Binder variants against a bacterial Large polyvalent protein associated domain-containing protein

Target sequence: MKCEYFVWTDRTRLPSVAEVIAKLTESGYACRVRSRGEEASNATYWTALDVEAQTDRGVEVCTITVAHPSAEEIEELRQTYESLPLQVKKAARKFKVEAEADEYGQPTDFHLKVIATLARLTHGVVDDPQENGLMLLEEFEAYMS

Starting binder sequence: GDPAREMPRRKLLGRREAYGEAPAKREALLVIVRRRAAEAEAAGEDREAQRLRDYIDLFERRRSWDERKLAEVNAELAQ

Predicted structure:
Amino acid sequence: MKCEYFVWTDRTRLPSVAEVIAKLTESGYACRVRSRGEEASNATYWTALDVEAQTDRGVEVCTITVAHPSAEEIEELRQTYESLPLQVKKAARKFKVEAEADEYGQPTDFHLKVIATLARLTHGVVDDPQENGLMLLEEFEAYMS
Amino acid sequence: GDPAREMPRRKLLGRREAYGEAPAKREALLVIVRRRAAEAEAAGEDREAQRLRDYIDLFERRRSWDERKLAEVNAELAQ
Repeated sequence: MKCEYFVWTDRTRLPSVAEVIAKLTESGYACRVRSRGEEASNATYWTALDVEAQTDRGVEVCTITVAHPSAEEIEELRQTYESLPLQVKKAARKFKVEAEADEYGQPTDFHLKVIATLARLTHGVVDDPQENGLMLLEEFEAYMS
Repeated sequence: GDPAREMPRRKLLGRREAYGEAPAKREALLVIVRRRAAEAEAAGEDREAQRLRDYIDLFERRRSWDERKLAEVNAELAQ
């Protein structure tokens, strides 16, 4: 069973593989990151990242996939929330961050850290469709701690 | 009331329902994990017992989070 979170940002820049590795290393994860991208890109233009680390639970992989938010999707969120953060109203990127759940159906610590790392590098907000909805990064960090 | 103003209240009511149900789901998991932890302790399986105690700590934190969020939603609905 997979857990899915989303990160919304009003920034167009994609974090590089090196930035992701550096931030996760600061958080205690020695990881490998493999980019997948469109053919014309260098290492900074990717459509997906596979982030892999050896943890106490074994080898874990999180996949970050790039998407473009739609106007319809934003309008649905506007009807759901009294106000929307700028990262959603003026979204330039939406990321899906997915990984296998643990044996009790919960996101792993590694998965949550990858989500937080992506949100920090992109100045994004976290979207937890299963429980909390939209959260500022600080709220998400409180949730994961 | 005004339909535009009712949208946040309807969302808050949905949040109240979600956070209100979550502690019972986490309690059900805690029953299972506590029993498994006790069984591992009785069997002398120290690594497994510690792993299960870590899950107990996690589920207790998540239950507390859900209870706190429920209280926040209820306080907002009372305004």

All structures and changes in binding described here came from computation, not measurement.

1. The first candidate, p.Arg36Tyr, replaced a helix 1 arginine that formed a salt bridge with target Glu103 and a hydrogen bond with target Tyr104. With this edit, predicted binding weakened, and the start remained the working design. No reliable pose emerged, but a neutral ring probably could not replace the charge pairing.

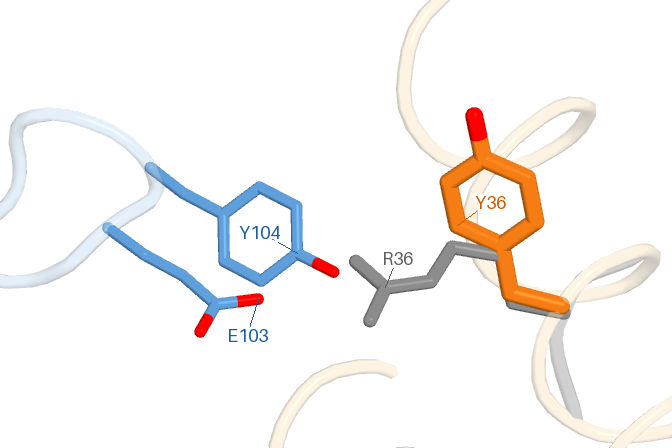
Edit p.Arg36Tyr overlaid on the earlier pose, with the old side chain gray, the new one orange and target Glu103 and Tyr104 blue. Here and below, any dashes link polar atoms that lie close in one sampled model; a bond that most other predictions lack is treated as absent in the text.

2. In helix 2, p.Trp65Met removed a tryptophan that hydrogen-bonded to target Asn132 and lay against target Asn132, Ala142 and Tyr143. Predicted affinity decreased sharply relative to the working design. The binder's placement was uncertain; methionine offers neither the broad ring nor its NH donor, and either might have mattered.

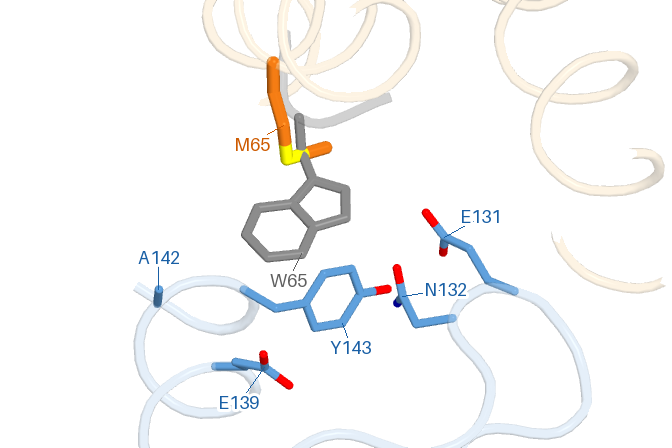
Edit p.Trp65Met on the earlier pose, with target Glu131, Asn132, Glu139, Ala142 and Tyr143.

3. The edit p.Arg15Tyr changed a helix 1 residue that hydrogen-bonded to the backbone of target Glu131. Once it was made, the binder was predicted to bind far more loosely. The new contacts were uncertain, though tyrosine plausibly could not reach that loop backbone as flexible arginine had.

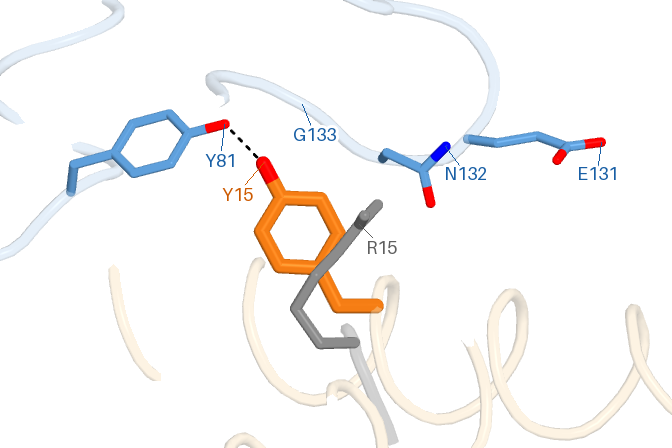
Edit p.Arg15Tyr, with target Tyr81, Glu131, Asn132 and Gly133.

4. Candidate p.Arg51Tyr replaced a helix 2 arginine that also paired with target Glu103. Set against the working design, its predicted binding was far inferior. It gave no dependable pose, but together with candidate 1 it suggested that this acidic loop favored both of its positive partners.

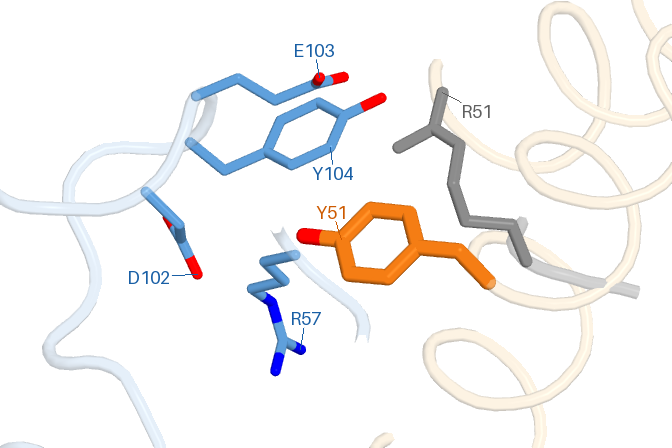
Edit p.Arg51Tyr on the earlier pose, with target Arg57, Asp102, Glu103 and Tyr104.

5. The edit p.Trp65Ile put a branched aliphatic side chain where the indole had met target Asn132, Ala142 and Tyr143. Here predicted binding suffered badly. The complex could not be modelled with confidence; isoleucine was probably too short to span that surface, and its side chain cannot hydrogen-bond.

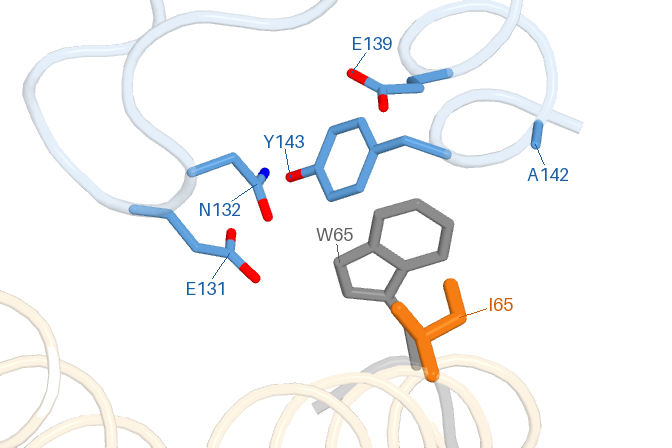
Edit p.Trp65Ile on the earlier pose, near target Asn132, Ala142 and Tyr143.

6. Candidate p.Trp65Leu exchanged the same tryptophan, against target Asn132, Ala142 and Tyr143, for a residue well suited to helices. With leucine, predicted binding weakened greatly. Again no pose was reliable, and the three substitutions implied that hydrophobicity alone was insufficient here.

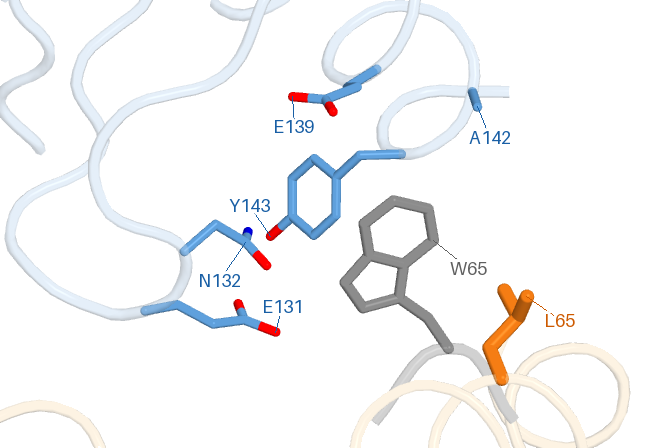
Edit p.Trp65Leu on the earlier pose, near target Asn132, Ala142 and Tyr143.

7. Near the end of helix 2, p.Glu76Arg reversed the charge of a residue with no consistent target contact. Predicted affinity increased, and this became the working design. The arginine only grazed target Glu82, so relief of repulsion between acidic residues was a likelier cause than a new bond.

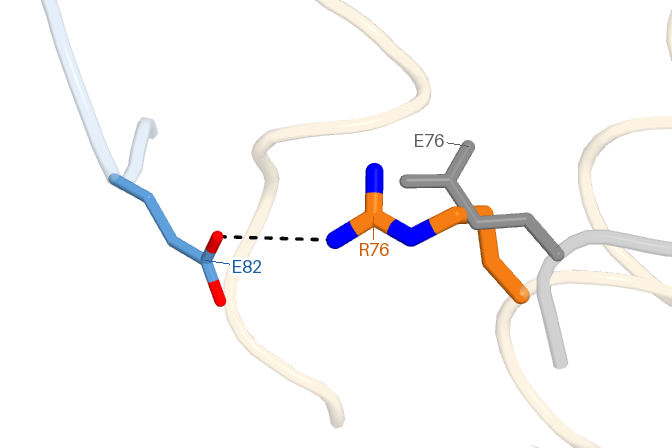
Edit p.Glu76Arg, with target Glu82.

8. The edit p.Arg76Ala trimmed that arginine, which had brushed target Glu82. The resulting binder was predicted to bind about as before, and Arg76 stayed. Alanine made no lasting contact, while binder Trp65 gained packing against target Met135. The previous gain therefore seemed to come mostly from removing glutamate.

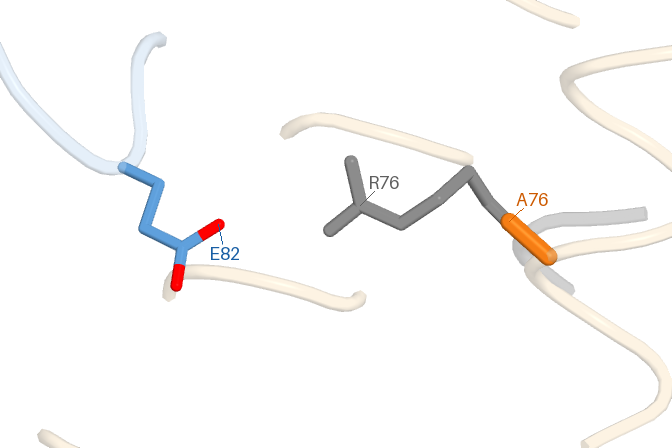
Edit p.Arg76Ala, with target Glu82.

9. Early in helix 1, p.Pro8Arg replaced a proline resting on target Thr80 and Tyr81. Compared with the working design, its computed binding was much poorer. No trustworthy pose resulted; a long, charged side chain may have fitted badly where a compact one had sat.

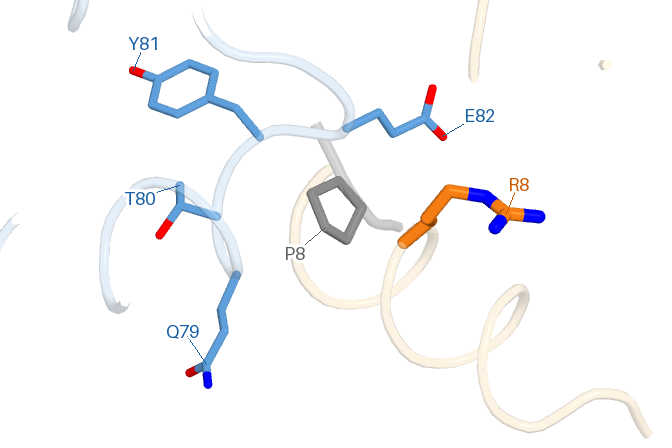
Edit p.Pro8Arg on the earlier pose, with target Gln79, Thr80, Tyr81 and Glu82.

10. This candidate combined p.Pro8Ile, at the proline touching target Thr80 and Tyr81, with p.Lys69Gln, at a helix 2 lysine lacking any stable target contact. For this pair, predicted binding suffered heavily. Without a dependable structure or either edit alone, the loss could not be assigned.

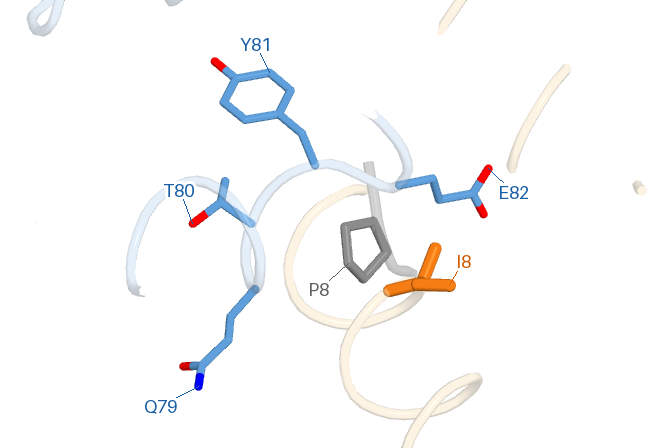
Edit p.Pro8Ile on the earlier pose, with target Gln79, Thr80, Tyr81 and Glu82.

11. The edit p.Lys11Tyr changed a helix 1 lysine that leaned on target Thr80. With tyrosine, predicted binding improved, and the edit joined Arg76 in the working design. The ring covered target Thr80 and Tyr81, and binder Tyr19 gained packing against target Glu131 and Asn132. Broader surface contact probably explained the gain.

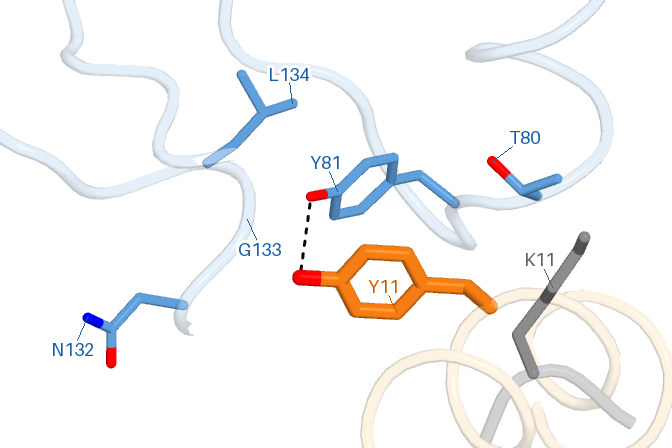
Edit p.Lys11Tyr, with target Thr80, Tyr81, Asn132, Gly133 and Leu134.

12. Candidate p.Met7Lys replaced a helix 1 methionine in marginal contact with target Tyr81 and Glu82. Modelled affinity decreased relative to the working design. Lysine only skimmed target Glu82, and binder Arg15 lost its packing against target Asn132. These small shifts did not clearly explain the result.

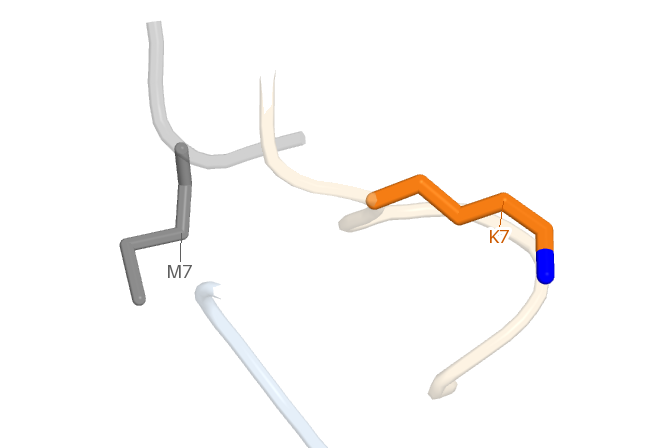
Edit p.Met7Lys, with the old binder laid onto the new pose and no target residue close enough to draw.

13. The edit p.Arg15Thr shortened the arginine that hydrogen-bonded to the backbone of target Glu131 and lay against target Asn132. So altered, the binder was expected to bind much more loosely. Its pose was unresolved, but losses with both threonine and tyrosine pointed to a need for arginine's reach and charged donor group.

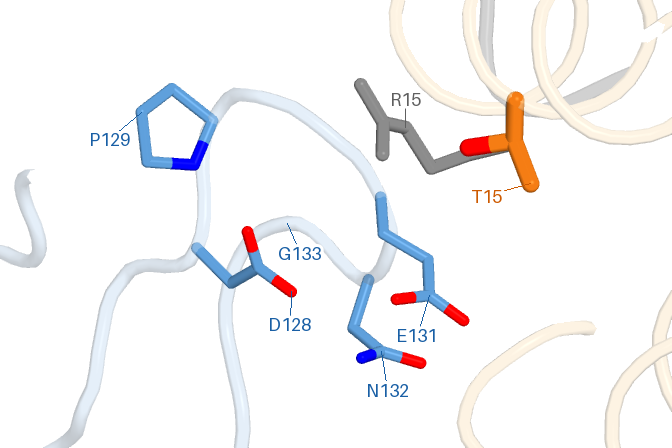
Edit p.Arg15Thr on the earlier pose, with target Asp128, Pro129, Glu131, Asn132 and Gly133.

14. In helix 2, p.Asp66Phe replaced an aspartate close to the like charge of target Glu131. Against the working design, predicted binding was superior, and the edit was kept. Phe66 nestled against target Glu131, Asn132 and Tyr143, probably trading repulsion for packing. Target Glu139 gained contact with binder Trp65 and a salt bridge with binder Lys69, while the hydrogen bond from binder Tyr19 to target Asn132 moved to that residue's backbone.

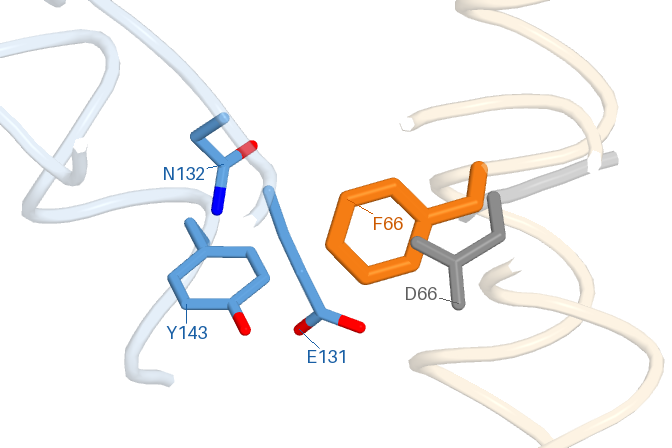
Edit p.Asp66Phe, with target Glu131, Asn132 and Tyr143.

15. This candidate paired p.Glu6Asp, at a helix 1 residue whose backbone hydrogen-bonded to target Ser83, with p.Lys69Tyr, at the lysine now bridging to target Glu139. In this case predicted binding suffered severely. No pose could be trusted. Losing the salt bridge was a plausible cause, but neither edit was isolated.

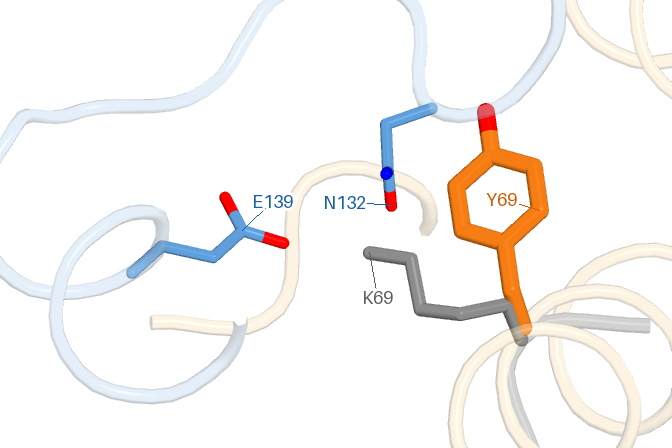
Edit p.Lys69Tyr on the earlier pose, with target Asn132 and Glu139.

16. The edits p.Met7Lys and p.Pro8Thr changed a methionine then lying against target Ser83 and Leu84 and a proline touching target Thr80. With both, predicted binding improved, and they entered the working design. Lys7 hydrogen-bonded to the backbone of target Arg78 and touched target Gln79, while Thr8 hydrogen-bonded to and lay against target Glu82. That glutamate also gained packing from binder Tyr11 and a salt bridge with binder Arg76. Binder Lys25 paired with target Glu131, though binder Tyr19 lost its bond and packing with target Asn132. Since p.Met7Lys alone had been unfavorable, the gain probably depended on Thr8 or the combination, although Phe66 had also arrived in between.

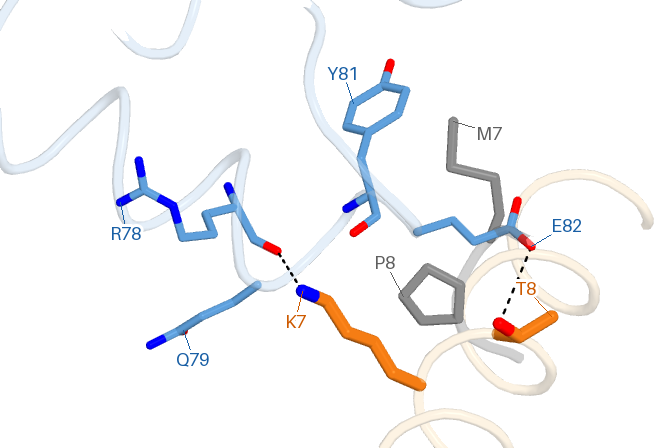
Edits p.Met7Lys and p.Pro8Thr, with the old binder laid onto the new pose beside target Arg78, Gln79, Tyr81 and Glu82.

17. Candidate p.Phe66Lys put a positive charge in place of the ring contacting target Glu131, Asn132 and Tyr143. Computed affinity fell steeply from that of the working design. Lysine touched and salt-bridged target Glu131 but left the other two. Binder Arg15 and Lys25 lost their bonds to that glutamate, and binder Lys7 its packing against target Gln79. The new charge may have competed with existing partners while giving up the ring's coverage.

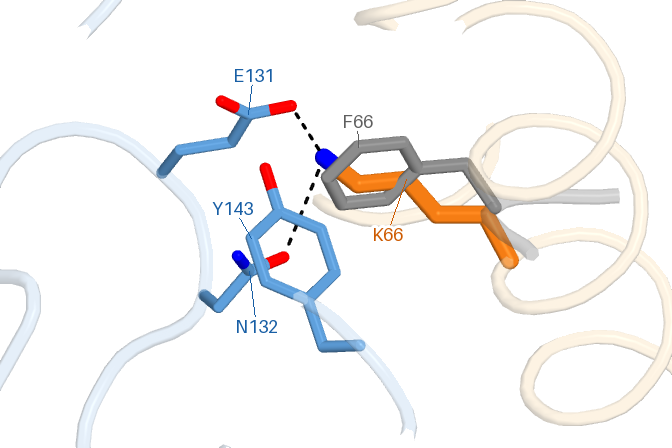
Edit p.Phe66Lys, with target Glu131, Asn132 and Tyr143.

18. This candidate joined p.Tyr19Asn, at a helix 1 residue now only brushing target Glu131 and Asn132, to p.Trp65Phe, at the indole bonded to target Asn132 and lying against target Glu139, Ala142 and Tyr143. The resulting binder was predicted to bind more loosely, and neither edit was kept. Asn19 stayed marginal, and Phe65 retained only target Ala142 and Tyr143. Binder Lys69 gained hydrogen bonds to target Asn132, and binder Arg61 packing against target Ser145. A smaller ring may have preserved part of tryptophan's role, but the two edits could not be separated.

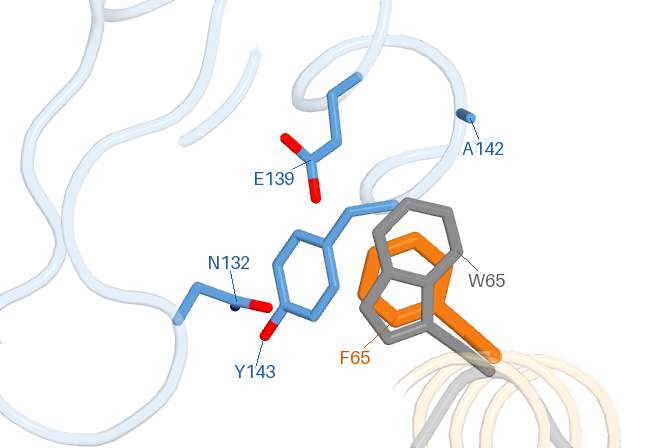
Edit p.Trp65Phe, with target Asn132, Glu139, Ala142 and Tyr143.

The best design overall was candidate 16, carrying p.Met7Lys, p.Pro8Thr, p.Lys11Tyr, p.Asp66Phe and p.Glu76Arg. Its predicted binding was far better than that of the start, and its interface was modelled with confidence.

Final binder sequence: GDPAREKTRRYLLGRREAYGEAPAKREALLVIVRRRAAEAEAAGEDREAQRLRDYIDLFERRRSWFERKLAEVNARLAQ

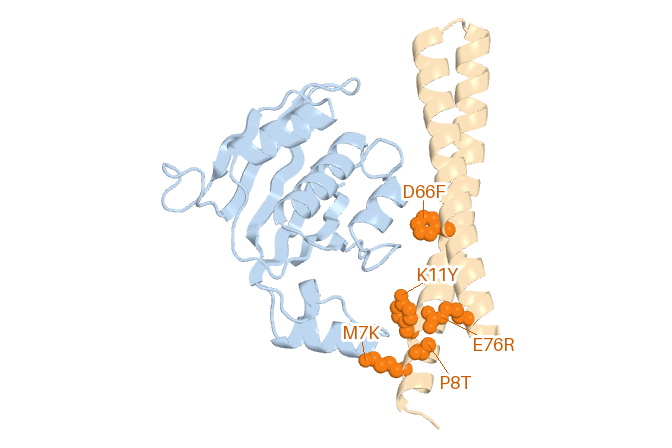
The whole final complex, with the target pale blue, the binder pale orange and side chains differing from the start as orange spheres.

The predictions favored arginines facing the target's acidic loops: binder Arg15 at the backbone of target Glu131 and Asn132, and binder Arg36 and Arg51 at target Glu103. They also favored large aromatic rings, binder Trp65 and Phe66, over target Asn132 and Tyr143. Along target Arg78 to Glu82, they preferred binder Tyr11 and the polar pair Lys7 and Thr8, taken together. Binder Leu29, Val33, Tyr55 and Phe59 surrounded target Tyr104, and binder Lys25 and Arg26 paired with target Glu131, though none of these was varied. Binder Lys69 paired with target Glu139 but was never edited alone.

The predictions disfavored acidic side chains at binder positions 66 and 76, aliphatic residues at 65, arginine at 8 and the neutral replacements tried at 15, 36 and 51. At binder position 66, they ranked broad aromatic packing well above a new salt bridge.